# Designing an antibody Fv against ferrous iron transport protein A

The target is bacterial ferrous iron transport protein A: MNFAEEKPLKSLIKIRPRKSAKIIRIAGGKNARLILGQLGIGVGSEVKVLRNAPFAGPILLENSGTSVAIGRGIAAKIIVEEI

The starting Fv, numbered sequentially along each chain: VH: EVQLVESGGGLVQPGGSLRLSCAASGFTLSYYIMHWVRQAPGKGLEWVASIFSDGDITYYADSVKGRFTISADTSKNTAYLQMNSLRAEDTAVYYCAREVYYSGGGYTLAYWGQGTLVTVSS VL: DIQMTQSPSSLSASVGDRVTITCRASQSIEDELAWYQQKPGKAPKLLIYSASSLASGVPSRFSGSRSGTDFTLTISSLQPEDFATYYCQQSFDDKATFGQGTKVEIK

In silico complex, binder last:
Amino acid sequence: MNFAEEKPLKSLIKIRPRKSAKIIRIAGGKNARLILGQLGIGVGSEVKVLRNAPFAGPILLENSGTSVAIGRGIAAKIIVEEI
Amino acid sequence: EVQLVESGGGLVQPGGSLRLSCAASGFTLSYYIMHWVRQAPGKGLEWVASIFSDGDITYYADSVKGRFTISADTSKNTAYLQMNSLRAEDTAVYYCAREVYYSGGGYTLAYWGQGTLVTVSS
Amino acid sequence: DIQMTQSPSSLSASVGDRVTITCRASQSIEDELAWYQQKPGKAPKLLIYSASSLASGVPSRFSGSRSGTDFTLTISSLQPEDFATYYCQQSFDDKATFGQGTKVEIK
Repeated sequence: MNFAEEKPLKSLIKIRPRKSAKIIRIAGGKNARLILGQLGIGVGSEVKVLRNAPFAGPILLENSGTSVAIGRGIAAKIIVEEI
Repeated sequence: EVQLVESGGGLVQPGGSLRLSCAASGFTLSYYIMHWVRQAPGKGLEWVASIFSDGDITYYADSVKGRFTISADTSKNTAYLQMNSLRAEDTAVYYCAREVYYSGGGYTLAYWGQGTLVTVSS
Repeated sequence: DIQMTQSPSSLSASVGDRVTITCRASQSIEDELAWYQQKPGKAPKLLIYSASSLASGVPSRFSGSRSGTDFTLTISSLQPEDFATYYCQQSFDDKATFGQGTKVEIK
């Protein structure tokens, strides 16, 4: 099998601060895809987690130099590969 | 070596229930998306369900929603398919498969078990 | 939901023939299509990923291409071991939808 990369997948809410991740799937349905698309985030996007505390509200990401905030309900349904 | 072994198939009456198991070895199941795909005798492949157990994320084909439940026990490195309210059209060989994704996008079902037969008949 | 329509459902061919199988998606899926080969009593085997990329260990007589929502699997010179059923599968969404399959038989 000719695989480019084969790394473990994680939910975005499990990526620690200062780590980067590539979006592999967005599992939150049309609503999640719409919200993320409006923020410039889709499958294949590389984001850096800036803030991720379980009780501290939204997850703060850096996407192409811009900070964006994602609610934890949506973020839990985003499947990523840690970079 | 990646290996997937299905079990739990058999003969069951319509309206009955059956639980299939997919024992994985050579990889950590919770790191990957797992699928069930079935094939009725003499027919094509039909995707049934998927699970990403790390995020408790599941998907189902419309034909099985409300009747089948995919799950995993990460301590046993095993995925399950609970099939309830079985019908004759559920008769098939059931395969489990592990997904592989590609950095350029897309995925394939690159690793398959050998399947387990479920027969739903009076 | 995305439907994959595969044609033909079966074909007969001789060793050495060029064989072409098509699959059409009901919407744009970009290059996110795979091709599988399945022999009786066996699990499917990956042939092509990302529409046109050859999987490891697959002979170069297999090739894949895309034109819009139409995808083609080509076997340039059919060999005895290529008599099998072929499936396309879209990977654009979270549902791994397969085409109906194409059985390639000895003429």

All structures and binding effects here are model predictions, and experiments might show something different.

## Variant 1

Heavy-chain Tyr102Phe removes a hydroxyl from a CDR-H3 residue that grazes target Phe3. Light-chain Ala55Phe enlarges a CDR-L2 residue with no lasting target contact. Do these changes make the Fv a weaker binder?

Yes, it is predicted to be weaker, and the starting design stays. The complex cannot be modelled reliably, so contacts offer no explanation.

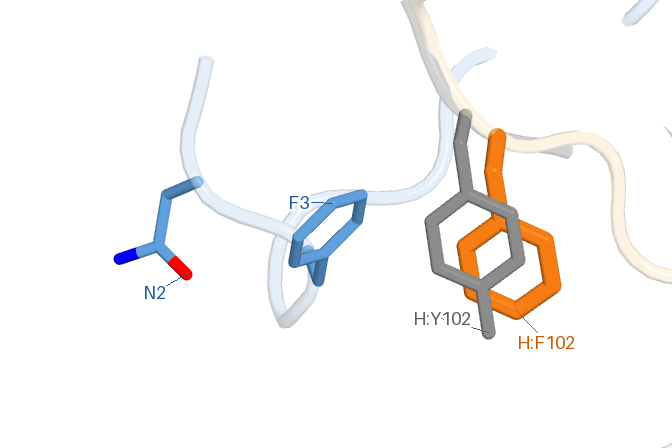
Heavy-chain Tyr102Phe near target Asn2 and Phe3, with the old side chain gray, the new one orange and target residues blue. The close-ups each come from a single predicted structure, whose polar contacts are dashed; the discussion ignores those that don't recur across predictions.

## Variant 2

Heavy-chain Tyr31Gln and Ile33Trp both alter CDR-H1. Tyr31 rests against target Pro8 and forms a backbone-to-backbone hydrogen bond with Leu9, while Ile33 touches target Leu9 and Arg25. Where does this variant land relative to the starting design?

Below it in predicted binding, with no dependable pose, so both changes are dropped. Losing the ring beside Pro8 may cost packing, or tryptophan may be too bulky.

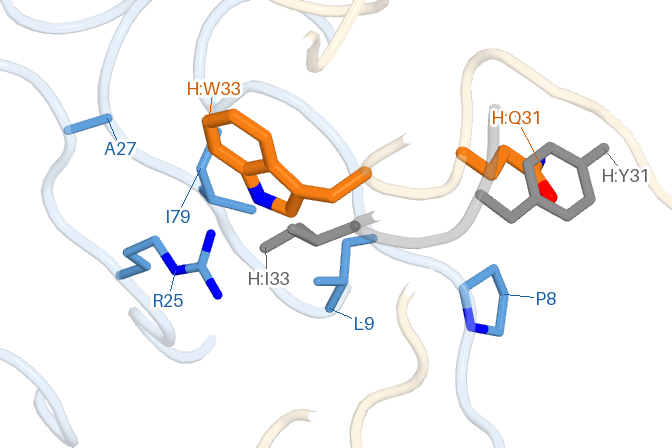
Heavy-chain Ile33Trp and Tyr31Gln with target Pro8, Leu9, Arg25, Ala27 and Ile79.

## Variant 3

Heavy-chain Tyr59His changes a CDR-H2 residue lying against target Ala27. Light-chain Ser56Asn changes a CDR-L2 residue that brushes target Met1. Does the pair help or harm binding?

It helps, the model predicts, and both changes are kept. His59 still touches Ala27 and adds a hydrogen bond to its backbone. Asn56 makes no consistent contact, and light-chain Asp94 loses its salt bridge to target Arg33. A shorter, polar ring plausibly suits this exposed loop backbone, though its contribution is not isolated.

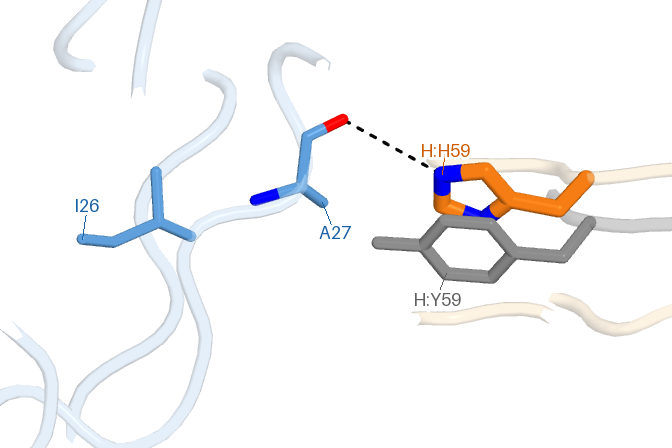
Heavy-chain Tyr59His beside target Ile26 and Ala27.

## Variant 4

Heavy-chain Phe52Trp enlarges a CDR-H2 ring set against target Leu9, Lys10 and Ile79. Heavy-chain Val100Phe enlarges a CDR-H3 residue touching target Phe3. In what direction, if any, would binding move?

Sharply downward in the prediction, and neither change is kept. No reliable pose emerges. Either larger ring could crowd a surface that already fits.

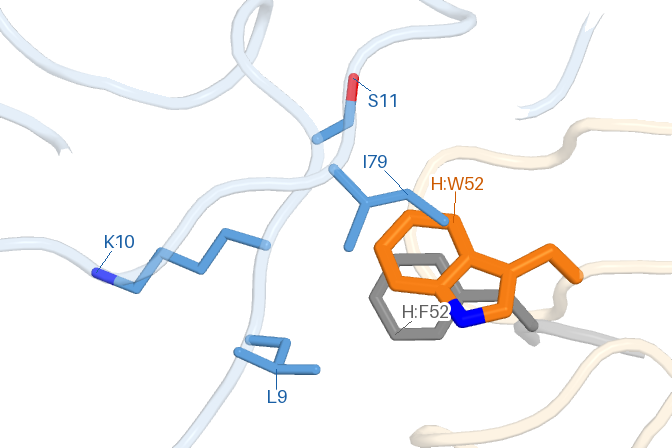
Heavy-chain Phe52Trp with target Leu9, Lys10, Ser11 and Ile79.

## Variant 5

Heavy-chain Gly105Tyr adds a ring at a CDR-H3 position without regular target contact. Light-chain Asp94Thr neutralizes a CDR-L3 residue that forms a salt bridge with target Arg25. Is the result a weaker binder?

Yes, predicted binding weakens, and the variant is set aside. Tyr105 finds no partner, and Thr94 touches Arg25 without pairing with its charge. Heavy-chain Val100 reaches target Glu6, but heavy-chain Ile33 and Tyr101 lose target Leu9, and Tyr101 loses its hydrogen bond to target Glu81. The missing salt bridge is one likely cost; replacing glycine may also reshape CDR-H3.

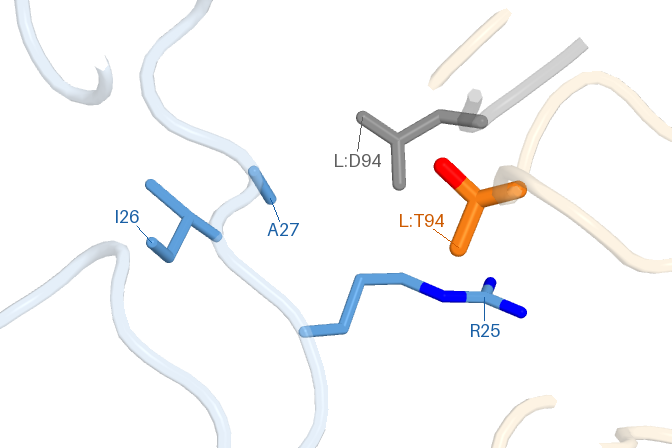
Light-chain Asp94Thr with target Arg25, Ile26 and Ala27.

## Variant 6

Heavy-chain Asp54Trp is combined with Val100Phe. Asp54, in CDR-H2, hydrogen-bonds to the backbone of target Ser11 and holds target Lys14 through packing, a backbone hydrogen bond and a salt bridge. Val100 touches target Phe3. Where does this land relative to the best design so far?

Far below it in predicted binding, with no trustworthy pose, so both are discarded. Tryptophan cannot supply the negative charge that suits Lys14. However, Val100Phe also appears in variant 4 and may share the blame.

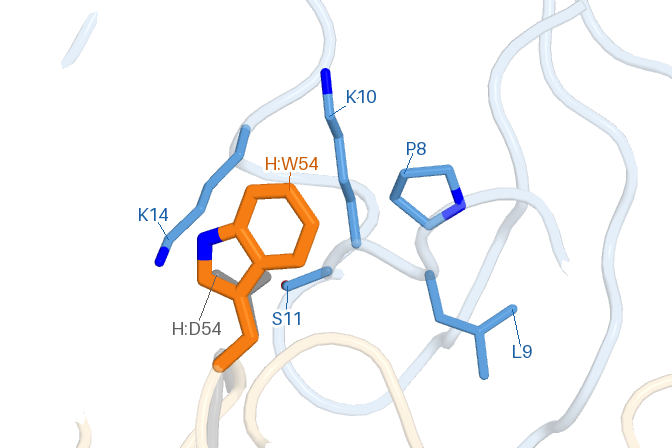
Heavy-chain Asp54Trp, laid onto the earlier design's pose, near target Leu9, Lys10, Ser11 and Lys14.

## Variant 7

Heavy-chain Ile33Phe replaces a side chain now touching target Leu9. Heavy-chain Tyr107Trp widens a CDR-H3 ring lying against target Arg25. Do they help or harm?

They help predicted binding, and both are carried forward. The pose shifts, with Phe33 spanning target Arg25, Ala27 and Ile79. Trp107 stays on Arg25, and heavy-chain Tyr101 joins it. Heavy-chain Asp54 reaches target Lys10, and light-chain Glu32 gains a salt bridge to target Arg33. In exchange, heavy-chain Tyr31 and Phe52 lose their Leu9 contacts, and heavy-chain Ile57 leaves Ile79.

Aromatic faces suit arginine's flat, charged end, which may explain the gain. Given variant 2, position 33 may have room for phenylalanine but not tryptophan.

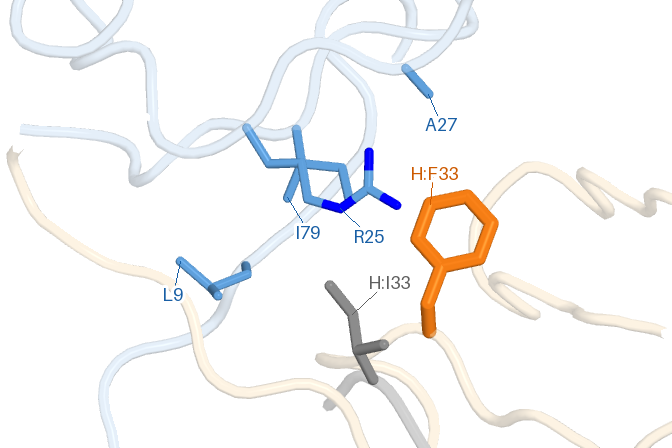
Heavy-chain Ile33Phe with target Leu9, Arg25, Ala27 and Ile79.

## Variant 8

Heavy-chain Phe33Glu puts an acid in place of the ring touching target Arg25, Ala27 and Ile79. Heavy-chain Asp54Trp replaces the acid engaging target Lys10, Ser11 and Lys14. Which way, if any, would binding move?

Steeply downward, by prediction, and neither is kept. The model finds no convincing pose. Glutamate could pair with Arg25 but probably suits nonpolar Ala27 and Ile79 poorly. Asp54Trp again accompanies a large loss, though never on its own.

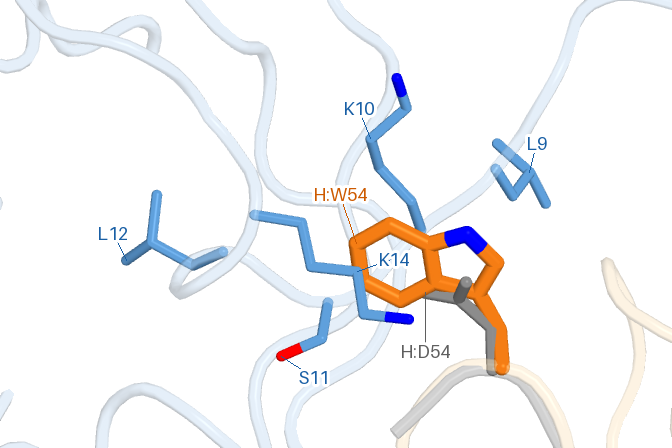
Heavy-chain Asp54Trp, laid onto the earlier design's pose, near target Lys10, Ser11, Leu12 and Lys14.

## Variant 9

Heavy-chain Gly26Arg and Phe27Tyr alter the start of CDR-H1. Both original residues skim target Phe3, and Phe27 also skims Glu6. Do these changes weaken binding?

No, predicted binding is about equivalent, and the best design so far stays. Arg26 has no stable partner, and Tyr27 only grazes Glu6. These positions seem too peripheral for the added charge or hydroxyl to matter.

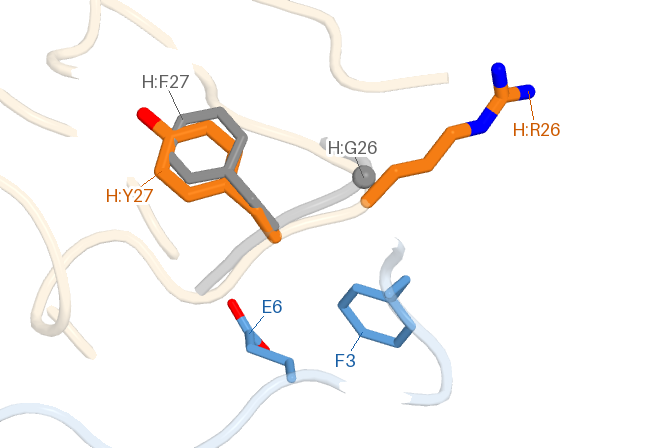
Heavy-chain Phe27Tyr and Gly26Arg near target Phe3 and Glu6.

## Variant 10

Heavy-chain Ile57Leu reshapes a CDR-H2 side chain touching target Lys77. Heavy-chain Tyr101Phe removes the hydroxyl from a CDR-H3 ring lying against target Leu9, Ile24 and Arg25. Where does the variant land against the best design so far?

Far below it in the prediction, so both are dropped. The new residues keep the same partners, so their own contacts do not explain the loss. Elsewhere, heavy-chain Asp54 loses its packing with target Lys10 and Lys14 and its hydrogen bond to Ser11, while heavy-chain Asp56 gains a salt bridge to Lys14. Even conservative changes may unsettle a neighboring contact.

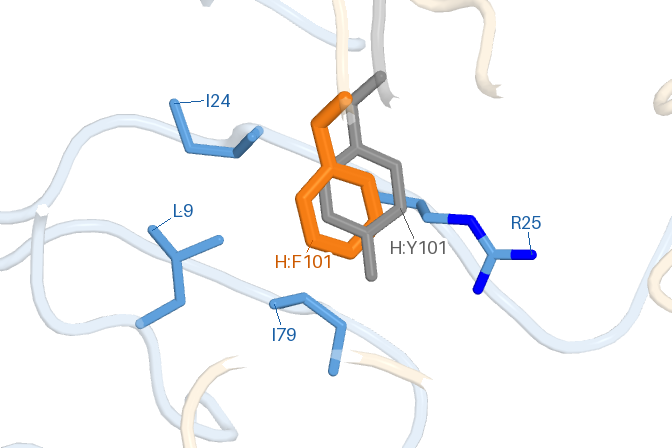
Heavy-chain Tyr101Phe with target Leu9, Ile24, Arg25 and Ile79.

## Variant 11

Light-chain Gln27Trp, in CDR-L1, and Lys95Pro, in CDR-L3, replace residues with no sustained target contact. Do they help or harm?

They are predicted to help, and both are kept. Trp27 lies against target Lys30, whose long carbon chain suits a broad ring. Pro95 stays clear of the target but may stiffen its loop, so either change could be responsible. Heavy-chain Phe52 regains target Leu9, and heavy-chain His59 recovers its packing and hydrogen bond with target Ala27, which had lapsed.

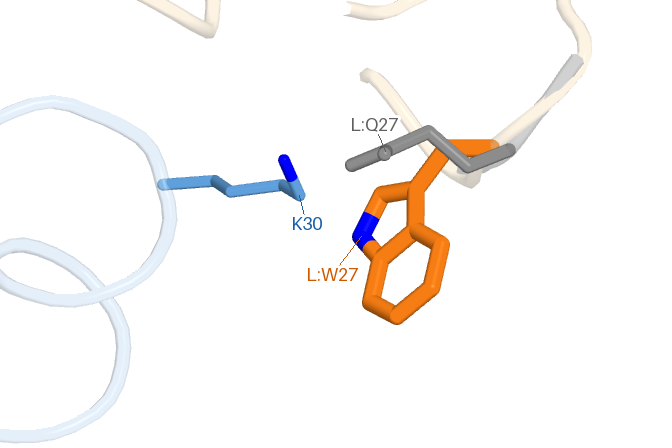
Light-chain Gln27Trp beside target Lys30, with the old binder laid onto the new pose.

## Variant 12

Heavy-chain Val100Leu and the light-chain framework change Tyr49Arg replace residues that now only brush target Met1. In what direction, if any, would binding move?

Predicted binding stays about where it is, and neither is adopted. Neither new residue holds a target contact. Light-chain Asp94 gains target Gly29, while heavy-chain Tyr102 loses Met1. Light contacts with the target's N-terminus appear to count for little.

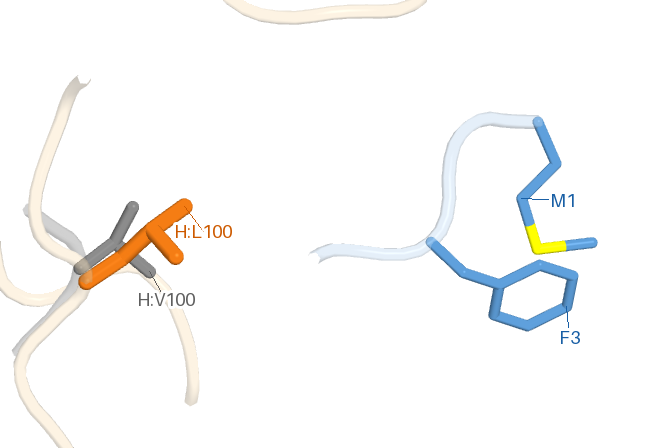
Heavy-chain Val100Leu near target Met1 and Phe3.

## Variant 13

Heavy-chain Tyr101Ser removes the ring against target Leu9, Ile24 and Arg25. Light-chain Phe92Met replaces a CDR-L3 ring that touches target Lys30 and Arg33, at a position whose backbone hydrogen-bonds to Arg33. Is this a weaker binder?

Yes, much weaker by prediction, and it is set aside. Ser101 only skims target Phe3, Ile24 and Arg25, and Met92 keeps just its packing with Arg33. Heavy-chain Asp54 loses target Lys10, and light-chain Asn56 and Asp93 lose target Met1 and Gly29, respectively. Lost aromatic surface is a likely cause, although variant 10 shows that keeping a ring at 101 is no guarantee.

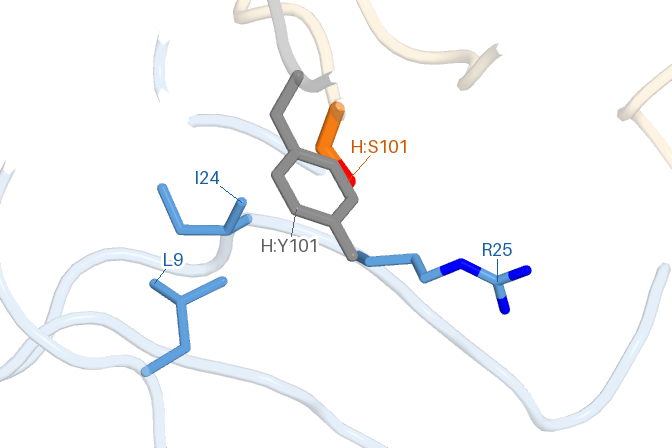
Heavy-chain Tyr101Ser with target Leu9, Ile24 and Arg25.

## Variant 14

Heavy-chain Tyr31Ile replaces a ring now lying along target Glu6, Lys7 and Pro8. Heavy-chain His59Gly removes the side chain that touches and hydrogen-bonds to target Ala27. Where does this land relative to the best design so far?

Far below it in modelled binding, so both are discarded. Ile31 only grazes target Lys7, Pro8 and Leu9, and Gly59 loses hold of the target. Heavy-chain Asp54 trades its Lys14 salt bridge and its packing with Lys10 and Lys14 for a backbone hydrogen bond to Lys14. Heavy-chain Glu99 gains packing with target Arg25. Both smaller residues probably leave target loops undercovered.

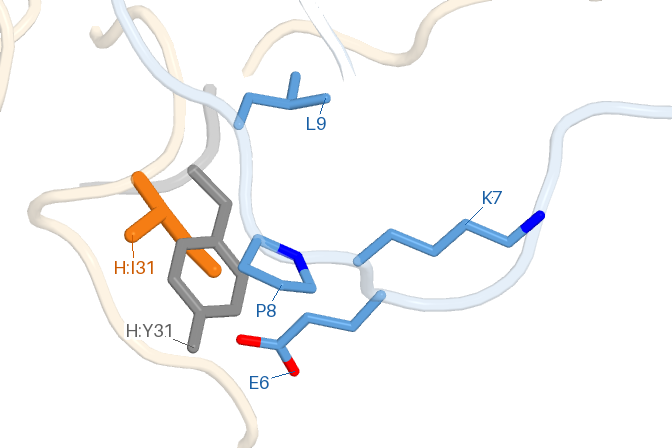
Heavy-chain Tyr31Ile with target Glu6, Lys7, Pro8 and Leu9.

## Variant 15

Heavy-chain His59Ile puts a nonpolar side chain in place of the hydrogen-bonding partner of target Ala27. Light-chain Asp93Tyr replaces a CDR-L3 acid that touches target Gly29 and Lys30, binding the latter through a salt bridge and a hydrogen bond to its backbone. Do they help or harm?

They harm predicted binding greatly, and neither is kept. Ile59 scarcely reaches Ala27. Tyr93 touches Gly29, Lys30 and Arg33 but loses the polar bonds. Heavy-chain Asp54 lets go of target Lys10 and Lys14, while heavy-chain Asp56 pairs with Lys14 and light-chain Asp94 gains a backbone hydrogen bond with target Gly28. Added packing apparently cannot replace well-placed polar partners.

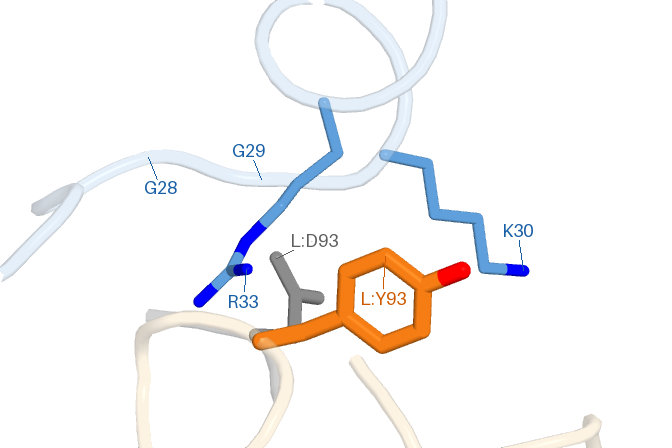
Light-chain Asp93Tyr with target Gly28, Gly29, Lys30 and Arg33.

## The final design and what this target wants

Variant 11 is the best overall, with a confidently modelled interface and far better predicted binding than the start. It carries heavy-chain Ile33Phe, Tyr59His and Tyr107Trp, and light-chain Gln27Trp, Ser56Asn and Lys95Pro.

Its sequence is: VH: EVQLVESGGGLVQPGGSLRLSCAASGFTLSYYFMHWVRQAPGKGLEWVASIFSDGDITHYADSVKGRFTISADTSKNTAYLQMNSLRAEDTAVYYCAREVYYSGGGWTLAYWGQGTLVTVSS VL: DIQMTQSPSSLSASVGDRVTITCRASWSIEDELAWYQQKPGKAPKLLIYSASSLANGVPSRFSGSRSGTDFTLTISSLQPEDFATYYCQQSFDDPATFGQGTKVEIK

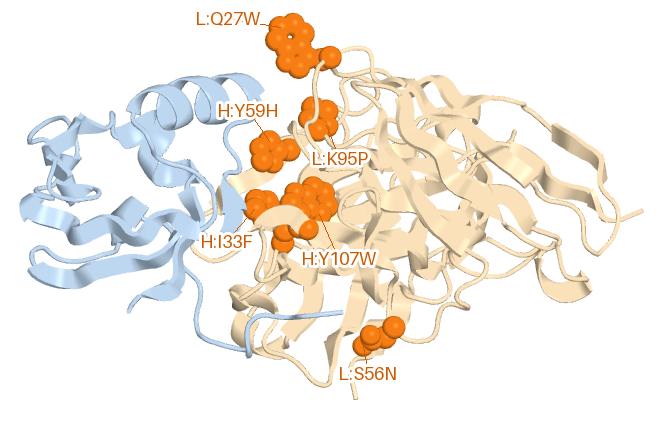
The whole final complex, with the target pale blue, the binder pale orange and side chains that differ from the start as orange spheres.

The predictions favor aromatic packing combined with acids facing the target's basic residues. Target Arg25, on a strand, is central: heavy-chain Phe33, Tyr101 and Trp107 surround it, while heavy-chain Glu99 and light-chain Asp94 pair with its charge. Target Lys30 and Arg33, in a helix, receive similar treatment from the light-chain rings Trp27 and Phe92 and acids Asp93 and Glu32.

On the heavy chain, the predictions also favor Tyr31 along target Pro8, Phe52 against target Leu9 and Ile79, a small acid at 54 for target Lys14, and histidine at 59 for the backbone of target Ala27.

They disfavor replacing the acids at heavy-chain 54 or light-chain 93 and 94, stripping away contact rings, and placing tryptophan at heavy-chain 33 or 52 or phenylalanine at heavy-chain 100. Changes at heavy-chain 26 and 27 offer little. Because every change comes paired with another, these preferences for individual positions remain inferences.